Engineer: A phenylalanine flanked by methionines marks the site on our target, the bacterial UPF0178 protein OW493_04785.

The target sequence is: MTDVQDPTTPSPAEPITTLWVDADACPRAARDILVRAAERTATPTWFVANHQVPLPRSVHVKALSVPAGADAADQLIVERARPGDMVITSDLPLALEAIEKGALVMTSRGETLDANNIRAKVQMRDFMESMRSSGEHTGGPSTYGQREQRDFGNALDRWLAKARRTRP

The starting minibinder, 66 residues long, is: NMSEKMKGYEFEDKEYVVSMKAEGDRLRVEFYDKVMIFDKNGEVVSSSASPDITRRFQEFIRQFFQ

In silico complex, binder last:
Amino acid sequence: MTDVQDPTTPSPAEPITTLWVDADACPRAARDILVRAAERTATPTWFVANHQVPLPRSVHVKALSVPAGADAADQLIVERARPGDMVITSDLPLALEAIEKGALVMTSRGETLDANNIRAKVQMRDFMESMRSSGEHTGGPSTYGQREQRDFGNALDRWLAKARRTRP
Amino acid sequence: NMSEKMKGYEFEDKEYVVSMKAEGDRLRVEFYDKVMIFDKNGEVVSSSASPDITRRFQEFIRQFFQ
């Protein structure tokens, strides 16, 4: 009998995709959206942080506390993410590593990052930081209000719907 | 076609409140409440931003028109 991990035997079912959340920078409202979406769709979801993340009891939503230390949460996410998983973060170094693993990245503002667009995003971020540093008249930091929550929820729902269509 | 090349530059970043969208053979840049339009050569068609902001965006997007 072959083992359960035999890659030469086709499987009629795809593994369930997993959400990996960089919870250290996740707004509370985005966390609530993620929890509701994960429970609605039965999507395994891990919130990774170096602090306690308050979550409801759920079979789908878990917290992973990592030790204090540089990049411990990022390392765990990169080690565990698989092709087709989604990583929720705005940290571009983490995003780059996750994309190399075949995962997709979405920010808490609903922007999707992948191999096709990540370099343009880095270039724009560097440019915008140079604009901010020069003291030009720019608007203040954007808020995370109802529009941002709606945009994130809609983007997340679109990804979850697409993931379910590719899994019969 | 230049219109399809322009679509390769489409971009949005909600943290910095900026977007770039192709409109025919022009690139429309929205930055907060400012709107800048650049042609297929990276020249300014119109801008509601200050001259310095407009020039900085122009220099940034010209690297896409090489």

Analyst: None of these binders has been made or assayed, so every structure and binding effect is a prediction. That phenylalanine is F127. Residues we mention from 90 upward belong to the target, and lower numbers to the binder. Each mutant is compared with the baseline, the best design so far.

Engineer: Would M20→V with Y32→T bind more weakly than the starting design, or more strongly?

Analyst: Probably neither; predicted binding is roughly equal. Valine only grazes M124, where methionine rests against it, and threonine gives up the tyrosine's hydrogen bonds to the G139 and G140 backbone. New polar contacts from binder E12, D13 and E15 may compensate. The baseline stays.

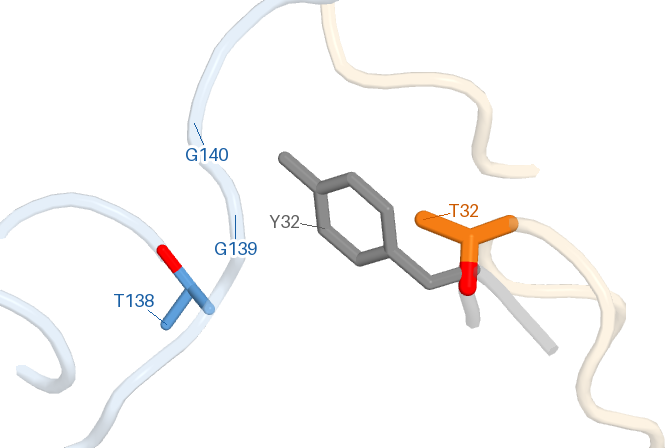
Y32→T beside target T138, G139 and G140, with the old side chain gray, the new one orange and target residues blue. Dashes in these pictures mark polar contacts in a single prediction; the text counts only contacts that most of the models share.

Engineer: Label S3→A with F57→W as a gain, a loss or neutral for binding.

Analyst: Neutral, as modelled. Position 3 has no lasting contact either way. Tryptophan spreads from F127 onto M124 and M128, and binder Y9 picks up A120 and Q123, but the broader contact brings no advantage. Neither substitution is kept.

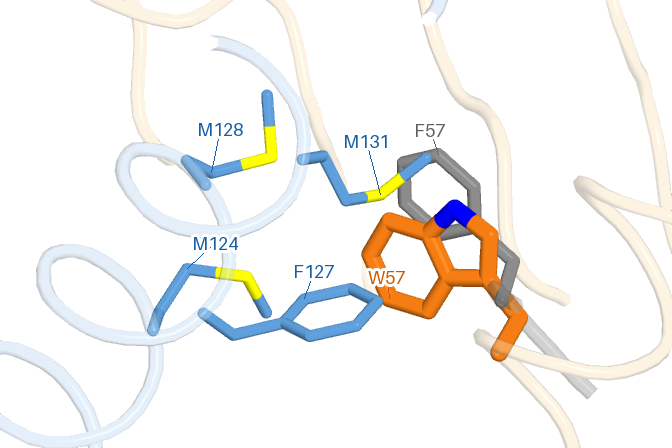
F57→W with target M124, F127, M128 and M131.

Engineer: Does Y16→F with F57→R give the target a stronger partner?

Analyst: No, a far weaker one is predicted, with no reliable placement on the target. Phenylalanine lacks the hydroxyl that Y16 uses to bond to E129, and arginine puts a charge where a ring lies against F127. Burying that charge is plausibly costly, though the two effects aren't separated.

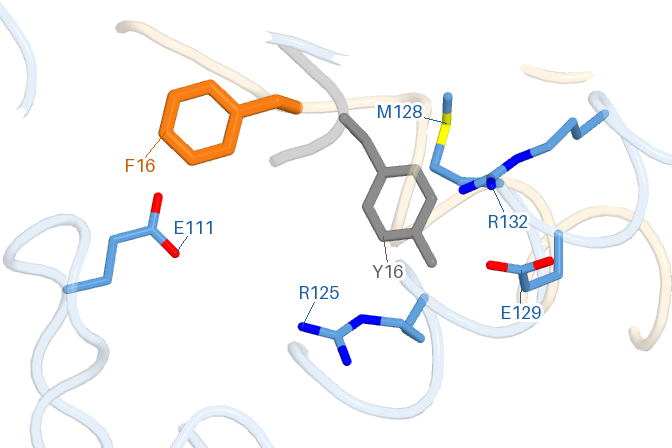
Y16→F laid onto the earlier design's pose, near target E111, R125, M128, E129 and R132.

Engineer: Is the binder improved by F57→M alone?

Analyst: It appears so, by a large predicted margin, and this becomes the baseline. Methionine sits against F127 just as phenylalanine does. Elsewhere, the E12 backbone bonds to K121, K14 meets E111 and F31 reaches M131, while D13 loses its salt bridge to K121. A flexible hydrophobic side chain may let the interface settle differently.

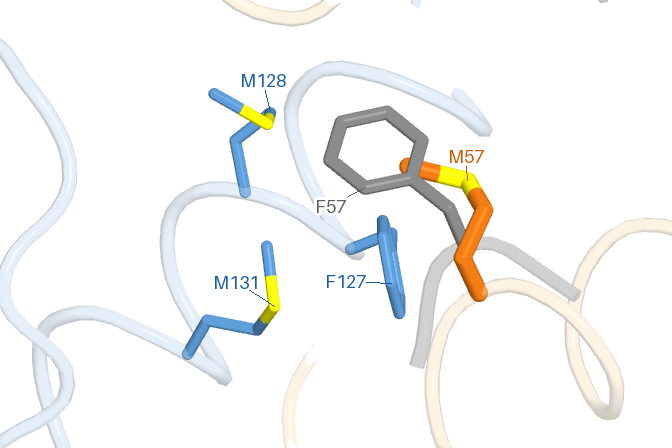
F57→M beside target F127, M128 and M131.

Engineer: Gain, loss or no change from E15→L with D52→Y?

Analyst: A large predicted loss, and the complex becomes uncertain. In the baseline, E15 hydrogen-bonds to S90 and forms a salt bridge with R109, and leucine can do neither. Tyrosine removes a negative charge near E136 but adds bulk. Either substitution could be responsible.

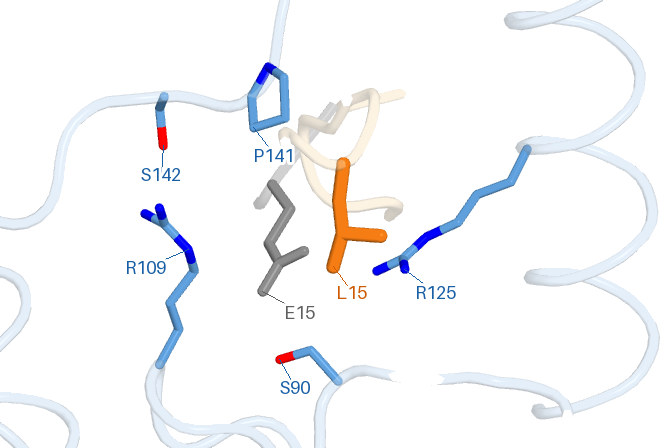
E15→L overlaid on the earlier pose, with target S90, R109, R125, P141 and S142.

Engineer: Would E15→H with Y32→L bind more weakly or more strongly?

Analyst: Much more weakly, the prediction suggests, with no dependable binding geometry. Histidine lacks the negative charge that pairs with R109, and leucine has no hydroxyl to offer the G139 backbone. Losing these polar links from separate loops may leave the binder poorly anchored.

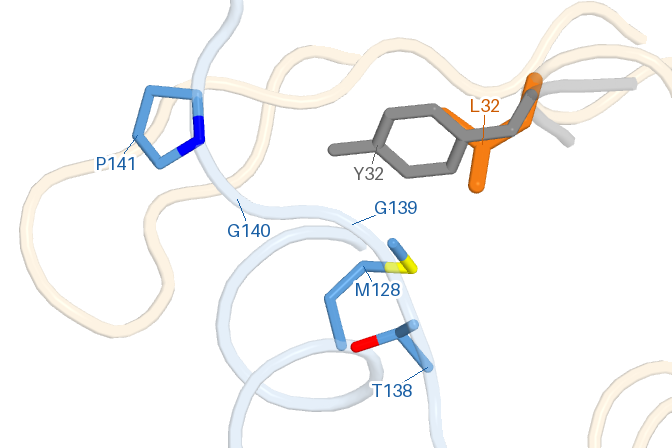
Y32→L overlaid on the earlier pose, with target M128, T138, G139, G140 and P141.

Engineer: How would you label F11→L with R56→W: gain, loss or neutral?

Analyst: A predicted loss. Leucine keeps the phenylalanine's neighbours, A120, K121 and M124. Tryptophan still lies on F127 and M131 and adds E136, but the arginine's hydrogen bond to S134 disappears. Arginine may suit this spot because its hydrocarbon stem covers nonpolar surface while its tip reaches a polar partner.

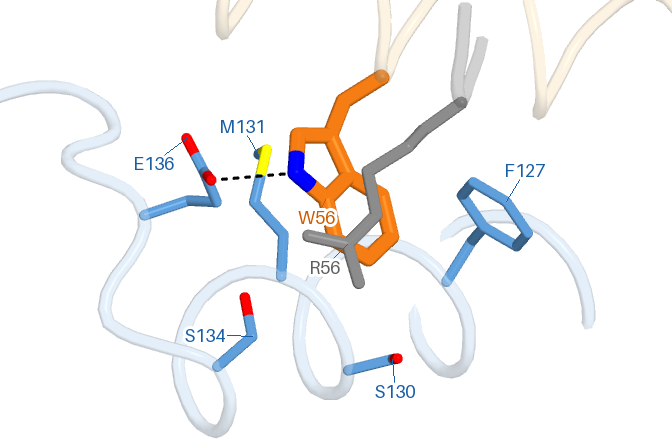
R56→W among target F127, S130, M131, S134 and E136.

Engineer: Do D13→A, Y32→E and M57→W together make a stronger partner?

Analyst: No, a much weaker one is expected. Alanine removes a like charge near E111 but also the salt bridge to R125. Glutamate at 32 leaves G139 for H137, and tryptophan touches M124 as well as F127. The E12 bond to K121, the Y16 bond to E129 and the F11 contact with A120 also go, so the damage is too widespread to pin on one substitution.

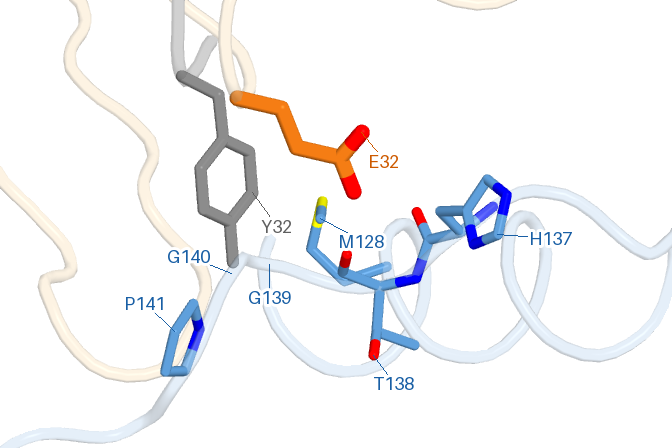
Y32→E near target M128 and the loop from H137 to P141.

Engineer: Is the binder improved by K14→A with M57→Q?

Analyst: It appears not; computed binding worsens sharply, and no trustworthy arrangement emerges. Alanine removes the long side chain that lies along E111, while glutamine offers a polar amide to F127 in place of methionine. Both are plausible liabilities.

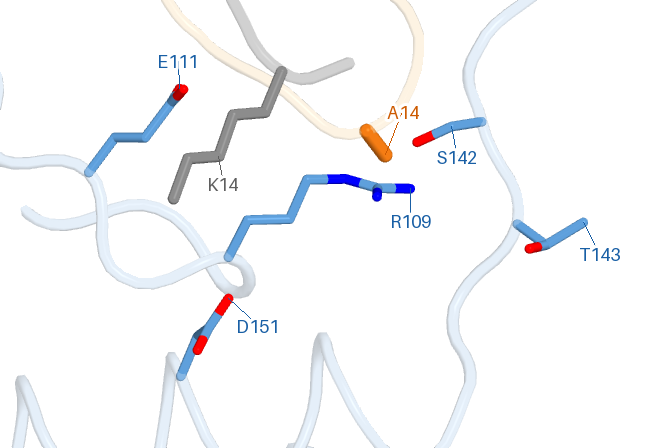
K14→A overlaid on the earlier pose, with target R109, E111, S142, T143 and D151.

Engineer: Gain, loss or no change from V17→S, D52→S and M57→F?

Analyst: A predicted gain, and all three enter the baseline. Serine at 52 replaces a like-charge encounter with E136 by a hydrogen bond. Phenylalanine covers M128 as well as F127, and position 17 still only brushes S142. Y16 loses its bond to E129, and Y32 its packing on G139. Relief of repulsion is an attractive explanation, since phenylalanine alone fares far worse than methionine in the starting design, but it isn't isolated.

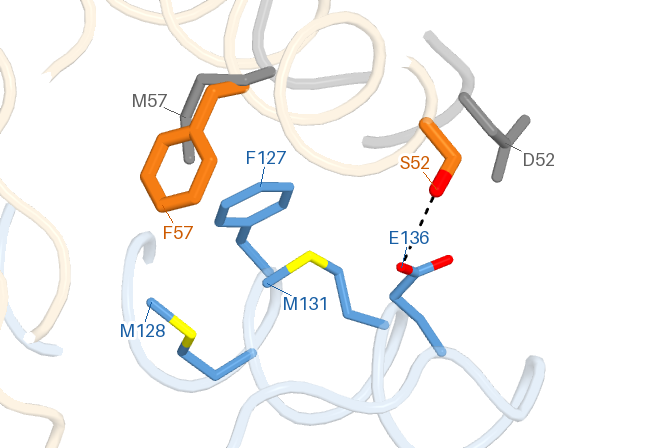
M57→F and D52→S with target F127, M128, M131 and E136.

Engineer: Would K14→R with S17→R bind more weakly or more strongly?

Analyst: More strongly, by prediction, and both are carried forward. R14 trades the lysine's salt bridge with D151 for packing there, and hydrogen-bonds to the R109 and G110 backbone. R17 lies against S142 and forms a salt bridge with E148, despite the positive R147 nearby. Binder E15 also engages P141 and S142, and D13 meets M124. The gain belongs to the pair.

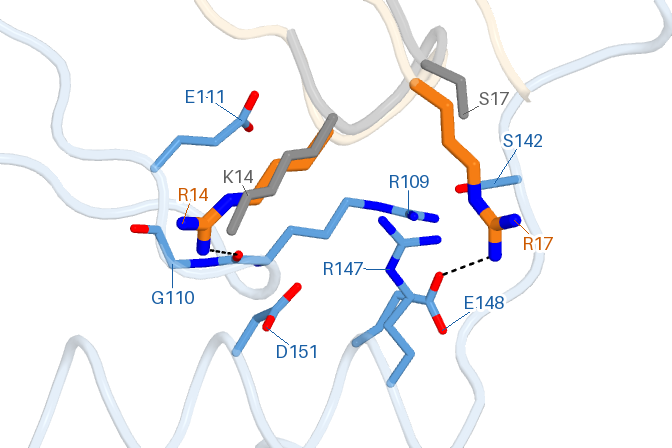
K14→R and S17→R with target R109, G110, E111, S142, R147, E148 and D151.

Engineer: Label F11→L with F57→V as gain, loss or neutral.

Analyst: A loss, as computed. Leucine again keeps the same partners, but valine reaches only F127, whereas F57 in this baseline also covers M128 and M131. D13 shifts its salt bridge from K121 to R125 and leaves M124. Valine may be too short for the patch, though leucine could contribute too.

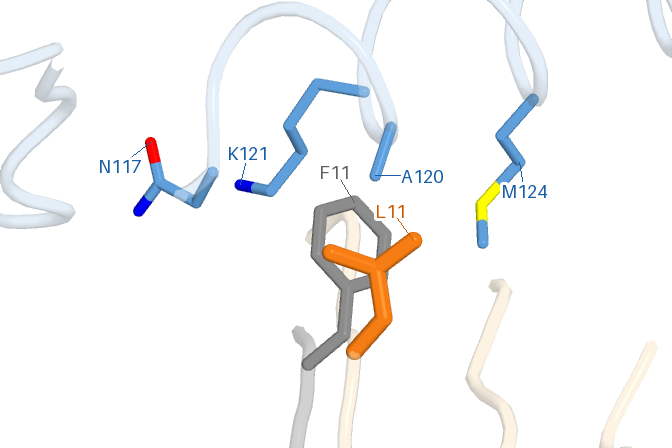
F11→L beside target N117, A120, K121 and M124.

Engineer: Does R14→S alone give the target a stronger partner?

Analyst: No, a far weaker one in the prediction. Serine hydrogen-bonds to E111 but loses the arginine's contacts with R109, G110, S142 and D151. Neighbouring D13, E15 and Y16 lose contacts as well. The effect is attributable to position 14, and suggests that a long, positive side chain holds this whole loop against the target.

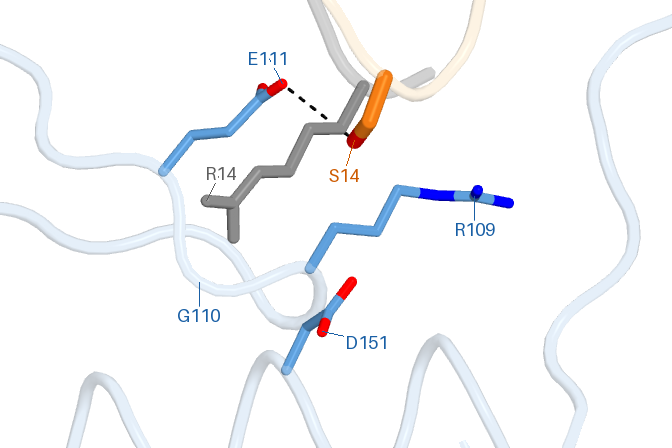
R14→S with target R109, G110, E111 and D151.

Engineer: Is the binder improved by S52→R?

Analyst: It appears not; predicted binding hardly changes, so serine stays. A hydrogen bond to E136 becomes a salt bridge with the same residue. The cost of ordering and partly dehydrating a long charged side chain may cancel the added attraction.

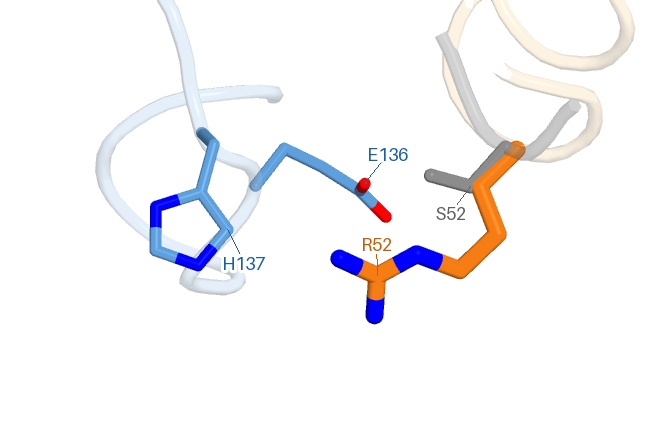
S52→R beside target E136 and H137.

Engineer: Gain, loss or no change from R14→K with F64→I?

Analyst: A modelled gain, making this the baseline. Lysine gives up the bonds to the R109 and G110 backbone and restores the salt bridge with D151. Isoleucine keeps Q123 but leaves A120, and binder Y16, V18 and M20 also shed contacts. With so much lost, the contacts don't readily explain the improvement, and neither substitution can take sole credit.

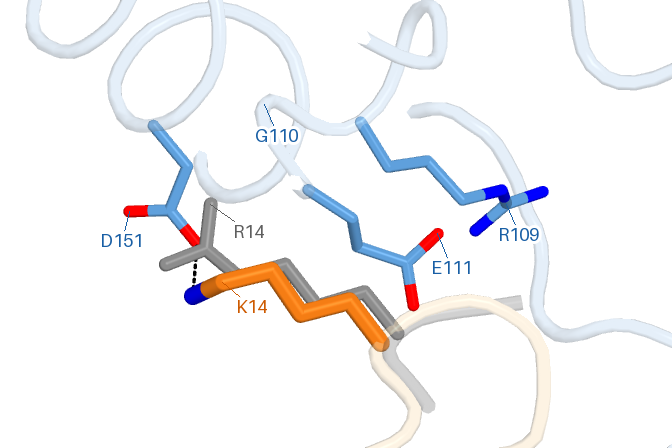
R14→K with target R109, G110, E111 and D151.

Engineer: Would a mutant with S52→A, R56→Y and F57→Y bind more weakly or more strongly?

Analyst: Far more weakly, most likely, and its modelled position is unreliable. Alanine cannot keep the serine's bond to E136. Tyrosine at 56 replaces the flexible arginine that reaches S134, and at 57 it brings a hydroxyl toward the nonpolar F127 and M128. Any of these could unsettle the helix's fit.

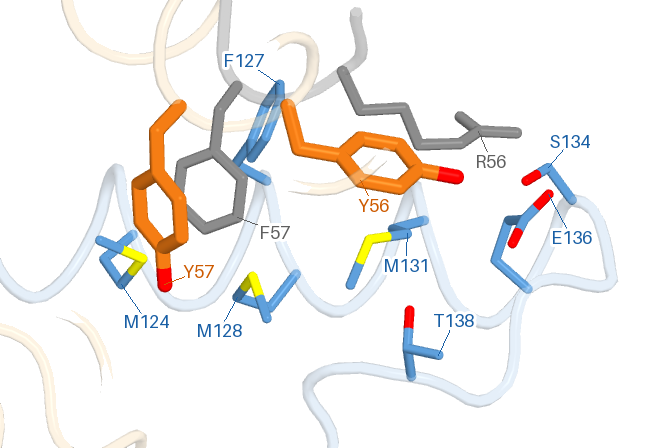
R56→Y and F57→Y with target M124, F127, M128, M131, S134, E136 and T138.

Engineer: What is the label for E15→L with F57→V: gain, loss or neutral?

Analyst: A large predicted loss, without a convincing complex. In this baseline, E15 forms salt bridges with K121 and R125, which leucine cannot do, and valine shortens the side chain covering F127 and M128. The binder probably loses electrostatic and hydrophobic support together.

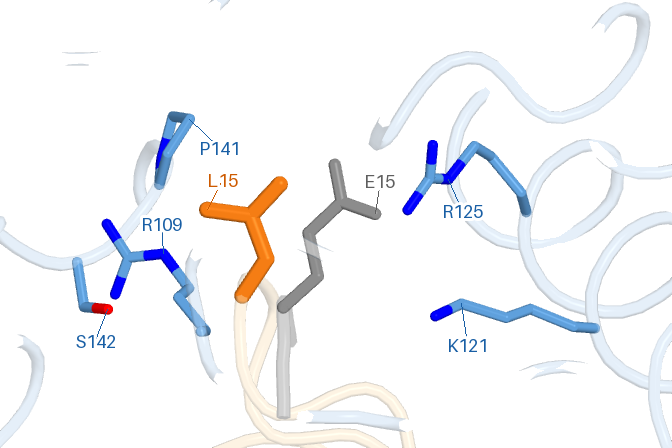
E15→L near target R109, K121, R125, P141 and S142.

Engineer: Does K14→T with F57→V make a stronger partner?

Analyst: No, a much weaker one is predicted. Threonine keeps the backbone bonds to E111 and S142 and adds its own bond to E111, but misses R109 and D151. Valine retains F127 and loses M128, and E15 loses its bridge to K121. Fresh Y32 contacts with M128 and G139 apparently cannot make up for the shorter side chains.

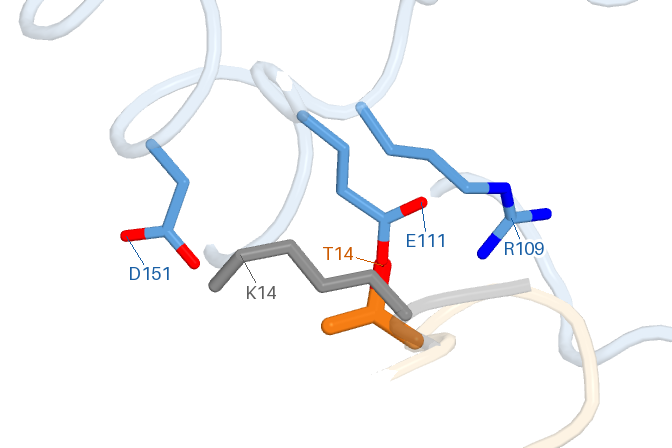
K14→T beside target R109, E111 and D151.

Engineer: Which design comes out best overall?

Analyst: The baseline reached with R14→K and F64→I. Its net differences from the start are V17→R, D52→S and F64→I. It is predicted to bind far better than the start, with a confidently modelled interface.

Its sequence is: NMSEKMKGYEFEDKEYRVSMKAEGDRLRVEFYDKVMIFDKNGEVVSSSASPSITRRFQEFIRQIFQ

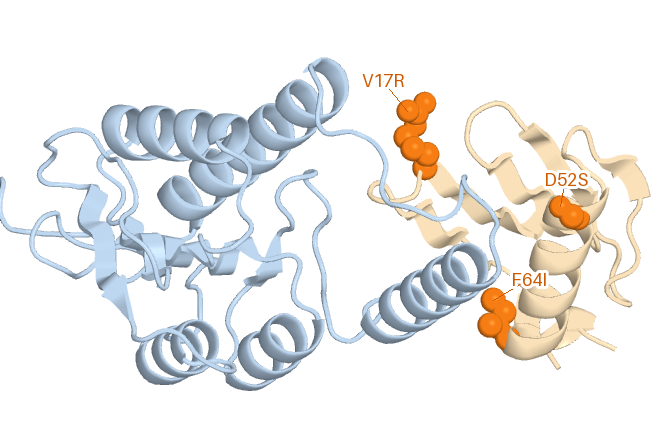
The final complex, with the target pale blue, the binder pale orange and the side chains that differ from the start as orange spheres.

Engineer: What does this target want from a binder?

Analyst: The predictions favor hydrophobic cover over target M124, F127, M128 and M131, supplied by binder F11, V18, F31, F57 and F60, with I64 against Q123. Position 57 suits methionine or phenylalanine, with methionine well ahead in the only direct comparison. Tryptophan shows no benefit there, and every mutant with valine or a more polar residue fares worse, always alongside other substitutions. The same caution applies to the preference for keeping F11 and R56.

In the binder's loop, they favor a long positive side chain at 14, lysine or arginine, reaching target E111 and D151, and glutamate at 15 facing the target's basic residues. Arginine fits at 17 against S142, while serine or arginine at 52 gives E136 a partner. They argue most directly against shortening position 14, and more tentatively against removing the charge at 15 or placing an acid beside E136.